The site on this bacterial MmcQ/YjbR family DNA-binding protein posed a problem of mixed chemistry: its largely helical surface interleaved charged side chains with aliphatic and aromatic ones, and an antibody Fv had to accommodate both. All structures and binding outcomes described here were computed, not measured.

Target sequence: MNLAQLRNYFTTKAGSFEDFPFDETTMVIKIQNKMFALIALEKDPLEISLKCDPYLAESFRTQYKAVSAGYHLNKRHWNSIVLDGSIPNKVVLEMIDHSYQLVFDKLTKKNKAEIEKLIEE

Starting Fv: VH: EVKLEESGAELVRPGASVTLSCAASGYTLAAYLMHWVKQPPVGGLEWIGTLAPANGETAYNQNFKGRATLTADKSSSTAYMELRSLTSEDSAVYYCTRNLLISPNLFLSLILGYWGQGTSVTVSS VL: DIQMTQSPSSLSASLGGKVTITCQSSQDLGIFVGWYQHKPGKGPRLLIHYTVLRGPDIPSRFSGSGSGRDYSFSISNLEPEDTATYYCLQSYDLPLTFGAGTKLELK

The predicted pose of the binder on its target:
Amino acid sequence: MNLAQLRNYFTTKAGSFEDFPFDETTMVIKIQNKMFALIALEKDPLEISLKCDPYLAESFRTQYKAVSAGYHLNKRHWNSIVLDGSIPNKVVLEMIDHSYQLVFDKLTKKNKAEIEKLIEE
Amino acid sequence: EVKLEESGAELVRPGASVTLSCAASGYTLAAYLMHWVKQPPVGGLEWIGTLAPANGETAYNQNFKGRATLTADKSSSTAYMELRSLTSEDSAVYYCTRNLLISPNLFLSLILGYWGQGTSVTVSS
Amino acid sequence: DIQMTQSPSSLSASLGGKVTITCQSSQDLGIFVGWYQHKPGKGPRLLIHYTVLRGPDIPSRFSGSGSGRDYSFSISNLEPEDTATYYCLQSYDLPLTFGAGTKLELK
Repeated sequence: MNLAQLRNYFTTKAGSFEDFPFDETTMVIKIQNKMFALIALEKDPLEISLKCDPYLAESFRTQYKAVSAGYHLNKRHWNSIVLDGSIPNKVVLEMIDHSYQLVFDKLTKKNKAEIEKLIEE
Repeated sequence: EVKLEESGAELVRPGASVTLSCAASGYTLAAYLMHWVKQPPVGGLEWIGTLAPANGETAYNQNFKGRATLTADKSSSTAYMELRSLTSEDSAVYYCTRNLLISPNLFLSLILGYWGQGTSVTVSS
Repeated sequence: DIQMTQSPSSLSASLGGKVTITCQSSQDLGIFVGWYQHKPGKGPRLLIHYTVLRGPDIPSRFSGSGSGRDYSFSISNLEPEDTATYYCLQSYDLPLTFGAGTKLELK
């Protein structure tokens, strides 16, 4: 999976936008100013960090060598994934969906409603 | 609180059509996929299809292709399933179920998160 | 279509005990397995998704595990309200397919 495929998929996550809050090479994807994905653009293969339920995170780390504890944030709640082709694209997209949902679920009722309204257009 | 209120019991004749409704409250209908599931009197659960209410896209189980139509009315926050050419094998309880996640497409993140109470359909001669 | 072979078809267990229900799939499913509880007159209830994650407001006595083609679901500290039919579901590919179900009765 390459950067263009990731960017295209992120356009399907309502309310998401790209930001560079730390430096020019770490792309952060946010909803309502909360981050749910970080992409290390200088790495080849690309590396993406995603929020994950702690028990599911351990399951992913056991199943996939390309998955490890998150580098910059809470190691219990973040995974780093090397996009070297060893993980099926379908699974990577589901990891993104899970991260998005974890952040979405913790938004205020007002902020959730704003995102849902964007889907209605 | 997410709620799915399904329409009442139906008694119909063979060959007829029925339209079942699923009134959604506590969330924005267009934001989540809606699935439909059949439970016959004997046997287990069978997935009928999935609707993306935002754009009207659908996917159907081949066993129901051509006979089932899934739609939604965003203004009334209600999803519908029309089932045509009914036979006694269609006698069952039918559930609507909202996807757990806000999902961008019909083929990923399919998790049957919240369920209606079911609508009983009886097809009799 | 992906086949889900669920076993046992029925079982009885004692209050406070533990049961395990299994599903075997016709192909590798990765994490794409869920478990549902169904009681007569009510809609099914999501218990487990992504093989191991509890659904909203699901007690920790419900657990899931598995990989490849072999998946397990367990209920510990059985309570009278656990009398129900339980189904596995694969969401790896369409059509979504359920196991045949397991009827659980508490003694």

Binder residues are marked VH or VL and numbered sequentially along each chain; unmarked residues belong to the target. Each step was compared with the parent, the best design up to that point.

In step 1, the prediction for VH S109L + VL Y50V was greatly impaired binding. VH S109, in CDR-H3, had hydrogen-bonded to E94 and D97, whereas leucine only lay against D97 and Q101. VL Y50, in CDR-L2, had covered L56 and H98 and hydrogen-bonded to E94, whereas valine scarcely reached the target. Lost polar bonds and lost packing were both plausible causes, and the parent was kept.

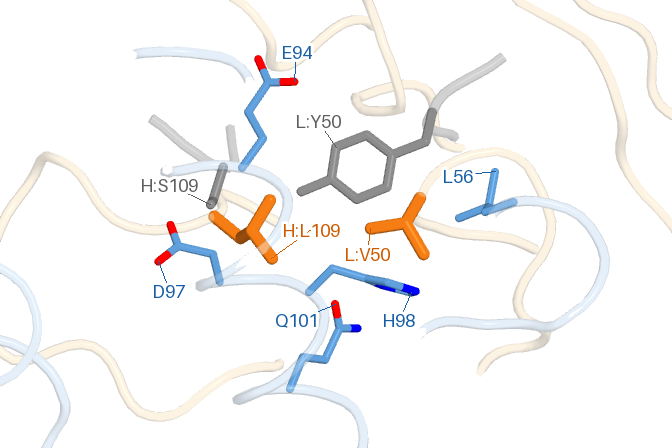
VH S109L + VL Y50V near L56, E94, D97, H98 and Q101, with old side chains gray, new ones orange and target residues blue. Only one of the repeated predictions is pictured each time, with dashes for its possible hydrogen bonds; the text goes by what most predictions agree on, which may be fewer bonds.

Introducing VL L53N in step 2 decreased predicted affinity. Asparagine met D53 and L56 just as this CDR-L2 leucine had, so the contacts did not explain the loss. A polar amide may have been a poorer neighbor for L56.

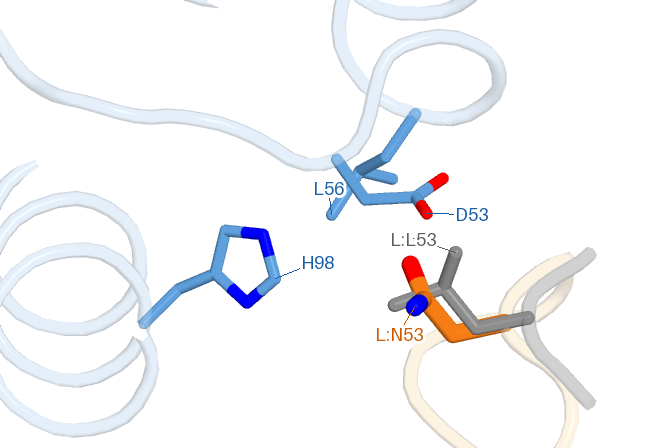
VL L53N beside D53, L56 and H98.

Under VL V52I, in step 3, the modelled interface became neither stronger nor weaker. Both side chains rested on L56 from CDR-L2, and the added carbon found no new partner. The parent retained valine.

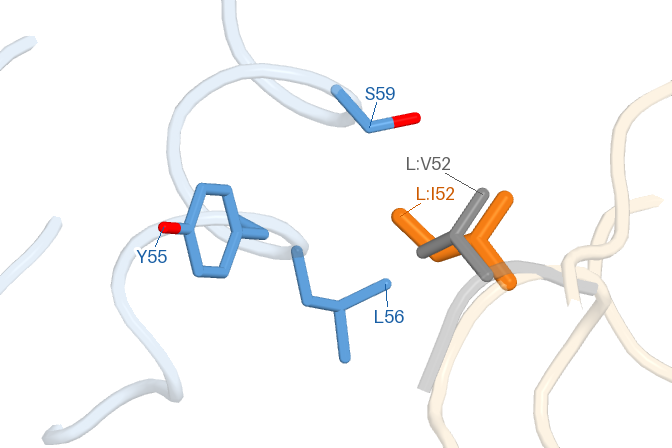
VL V52I beside Y55, L56 and S59.

The VL L53K variant of step 4 was a weaker predicted binder than the parent. Lysine formed a salt bridge with D53 and reached H98, but left L56. Together with step 2, this suggested that a nonpolar side chain was worth more here than a charge pair, and leucine stayed.

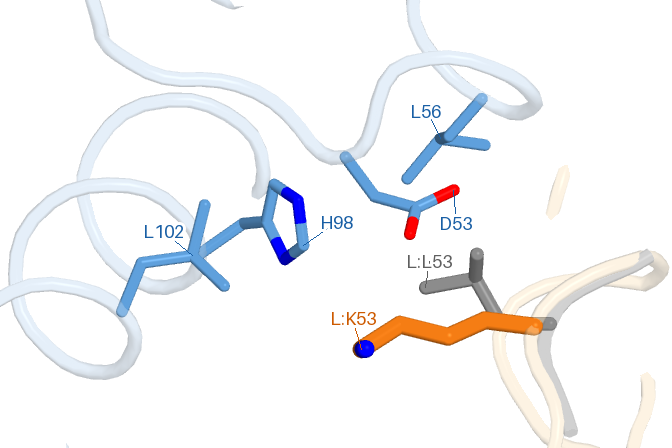
VL L53K with D53, L56, H98 and L102.

According to the prediction for step 5, VH L108I + VL V52I bound better than the parent. In CDR-H3, position 108 exchanged contacts with Y9, K90, L93 and E94 for one with D97, to which the VH S109 backbone now hydrogen-bonded. VL I52 reached Y55 as well as L56. Because VL V52I alone had been neutral, the gain probably required the VH swap, though its reduced packing offered no clear reason. Both swaps were carried forward.

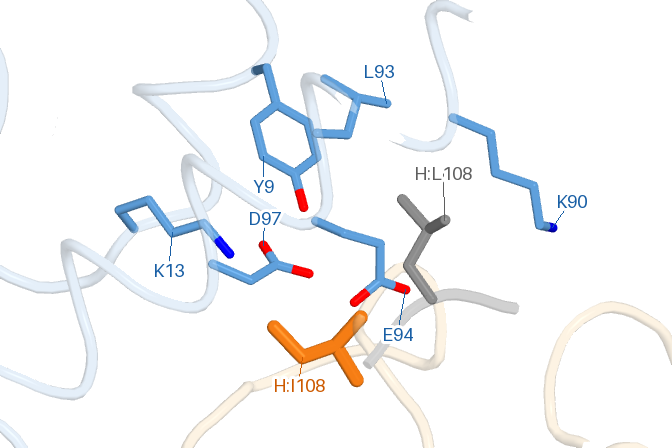
VH L108I with Y9, K13, K90, L93, E94 and D97.

In step 6, VH A30H + VL I52W sharply weakened computed binding. The CDR-H1 alanine had sat against E120, while histidine only brushed I119 and E120. Tryptophan extended the contacts of VL position 52 beyond Y55 and L56 to S59, F60 and Q63. Broader contact thus did not ensure a better fit; either larger residue may have been awkward to accommodate, and neither was kept.

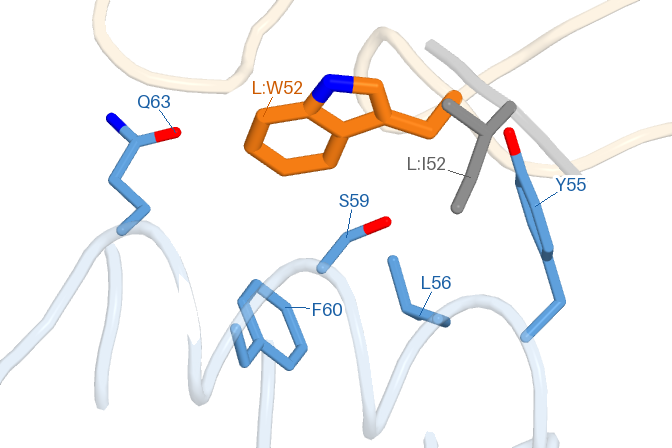
VL I52W against Y55, L56, S59, F60 and Q63.

Model output for VH S103I, in step 7, showed essentially unaltered binding. This CDR-H3 serine had grazed I119, and isoleucine only grazed K13 and D97. The position seemed too peripheral for added hydrophobicity to help, and serine remained.

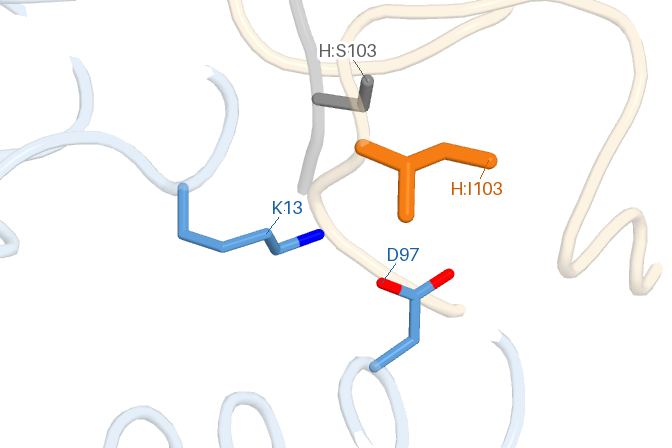
VH S103I near K13 and D97.

Introducing VH L101S in step 8 increased predicted affinity. Serine, like leucine, lay against Q101, and a small polar group may have suited that amide better. Elsewhere, VH Y32 regained a hydrogen bond to E116, VH P104 moved from I119 to Y9, and VH I102 lost Y100, so the benefit may have come indirectly through the CDR-H3 loop. This variant became the parent.

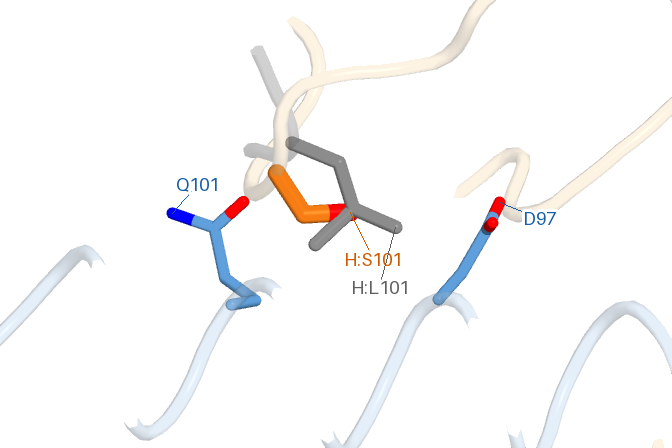
VH L101S beside D97 and Q101.

Under VL S91R + VL Y92L, in step 9, the modelled interface became stronger. Both CDR-L3 residues had been in only marginal contact with K90. Arginine now formed a salt bridge with E94, and the leucine backbone hydrogen-bonded to K90. The side chains of VH S109 and VL Y50 gave up their hydrogen bonds to E94, suggesting that a charged partner had replaced neutral donors. The swaps were adopted together, with their separate shares unresolved.

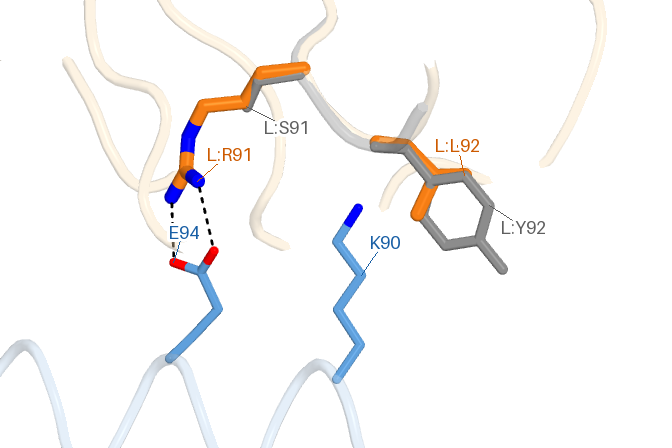
VL S91R + VL Y92L with K90 and E94.

The VH S103V + VL F32I variant of step 10 was a weaker predicted binder than the parent. VH position 103 remained at the fringe near D97. In CDR-L1, the phenylalanine ring had spanned K90, V91 and E94, whereas isoleucine hardly reached E94. Given the earlier tolerance of VH S103I, losing the ring was the likelier cause, although it was not tested alone. The parent was unchanged.

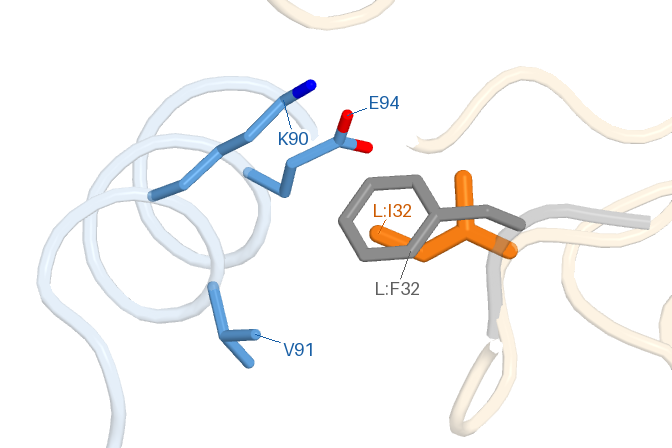
VL F32I with K90, V91 and E94.

According to the prediction for step 11, VL R91I bound far worse than the parent. The salt bridge to E94 disappeared, isoleucine made only glancing contact with K90, and VH I108 lost K90 and L93. The hydrogen bonds from VH S109 and VL Y50 to E94 returned but evidently did not compensate. This single swap pointed to the charge pair as a major contributor, and arginine was retained.

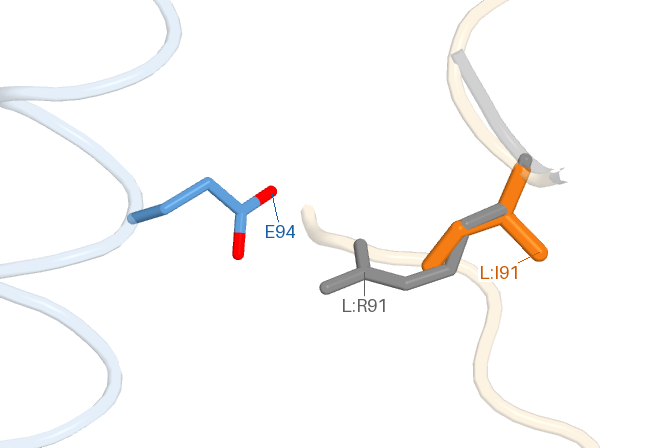
VL R91I near E94.

In step 12, VH S101L + VH I108L had no appreciable effect on computed binding. Position 101 still met Q101, while position 108 went from lying against K90, L93 and E94 to skimming Y9 and D97. Both swaps undid earlier accepted changes, so the value of those changes may have depended on context, which the contacts did not clarify. The parent stood.

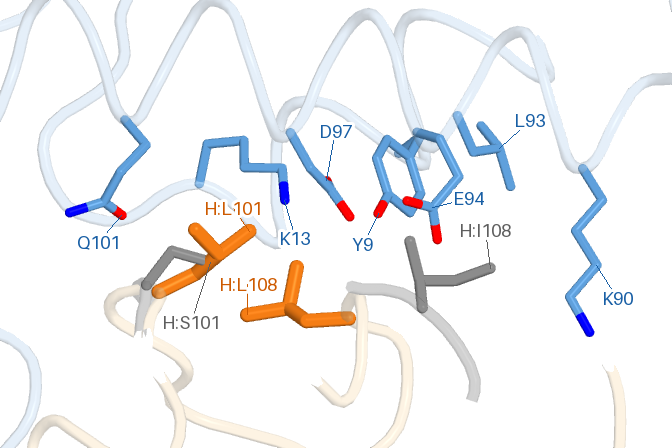
VH S101L + VH I108L with Y9, K13, K90, L93, E94, D97 and Q101.

The prediction for VL Y50F, in step 13, was about the same binding as the parent's. Tyrosine had rested on L56, and phenylalanine also met F60, E94 and H98. The hydroxyl, no longer bonded to E94 in this parent, appeared dispensable, but the swap was not adopted.

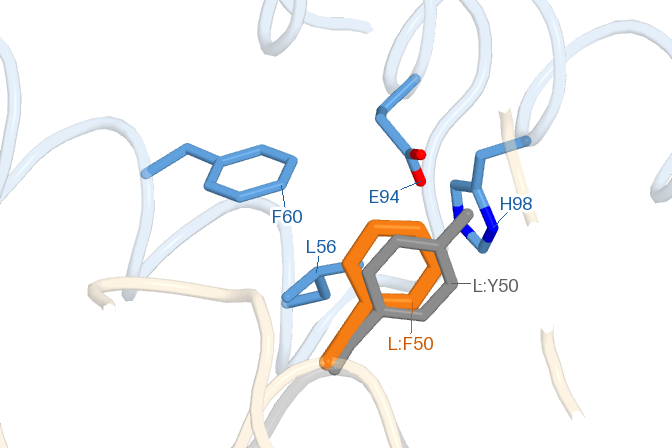
VL Y50F among L56, F60, E94 and H98.

Introducing VH P104G in step 14 left predicted affinity about the same. Proline had leaned on Y9 and T12, whereas glycine made no persistent contact. That edge of the site apparently contributed little, and the parent kept proline.

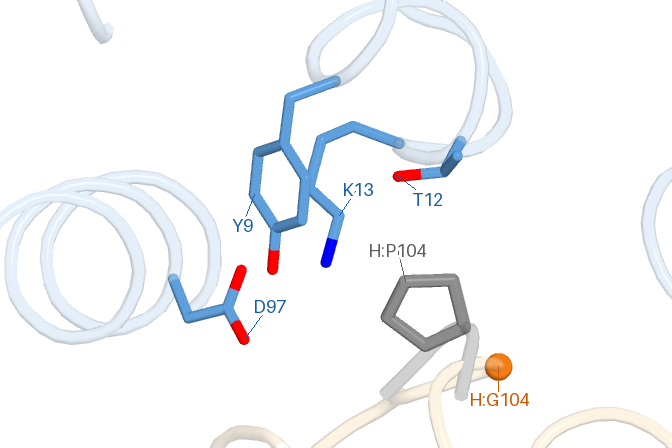
VH P104G near Y9, T12, K13 and D97.

Under VH S109D + VL L92F, in step 15, the modelled interface became weaker. Serine had hydrogen-bonded to D97 and, through its backbone, to E94; aspartate placed a negative charge beside both. Phenylalanine preserved the backbone bond to K90 and added packing there. Repulsion was the more plausible cause, though the swaps were not separated, and both were dropped.

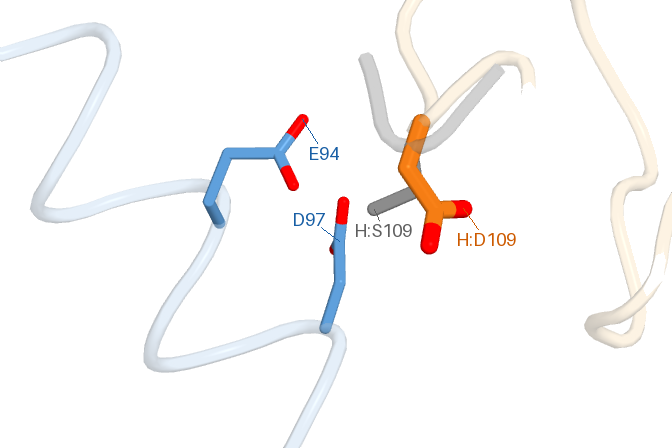
VH S109D beside E94 and D97.

The best design was that of step 9, carrying VH L101S + VH L108I + VL V52I + VL S91R + VL Y92L. It had a confidently modelled interface and was predicted to bind far better than the starting Fv.

Final Fv: VH: EVKLEESGAELVRPGASVTLSCAASGYTLAAYLMHWVKQPPVGGLEWIGTLAPANGETAYNQNFKGRATLTADKSSSTAYMELRSLTSEDSAVYYCTRNLSISPNLFISLILGYWGQGTSVTVSS VL: DIQMTQSPSSLSASLGGKVTITCQSSQDLGIFVGWYQHKPGKGPRLLIHYTILRGPDIPSRFSGSGSGRDYSFSISNLEPEDTATYYCLQRLDLPLTFGAGTKLELK

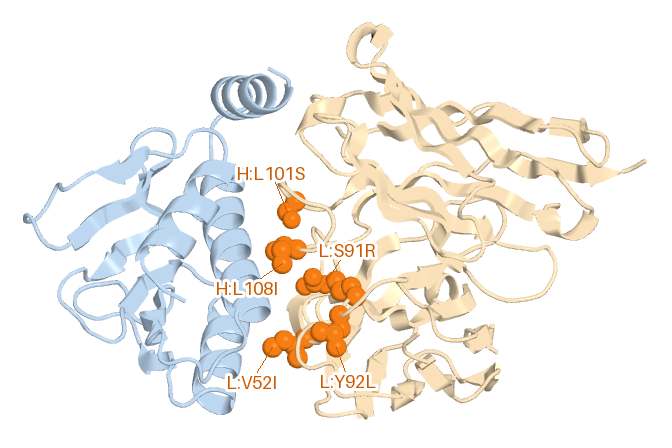
The final complex, with the target pale blue, the binder pale orange and side chains that differ from the start as orange spheres.

Overall, the predictions favored meeting the acidic E94 and D97 with arginine at VL 91 and a small hydrogen-bond donor at VH 109. Around them, they favored aromatic rings at VL 32, over K90 and V91, and at VL 50, over L56, along with moderately sized aliphatic residues at VL 52 and VL 53. VH T28 and VH Y32 at E116, and VH I102 at Y100, F104 and I119, also carried the final interface but were never varied. VH 103 and VH 104 appeared tolerant, while the preferences for serine at VH 101 and isoleucine at VH 108 remained uncertain. Single swaps argued against losing the positive charge at VL 91 or placing polar residues at VL 53. Paired swaps argued, less firmly, against leucine or aspartate at VH 109, removal of either aromatic ring, and extra bulk at VH 30 or VL 52.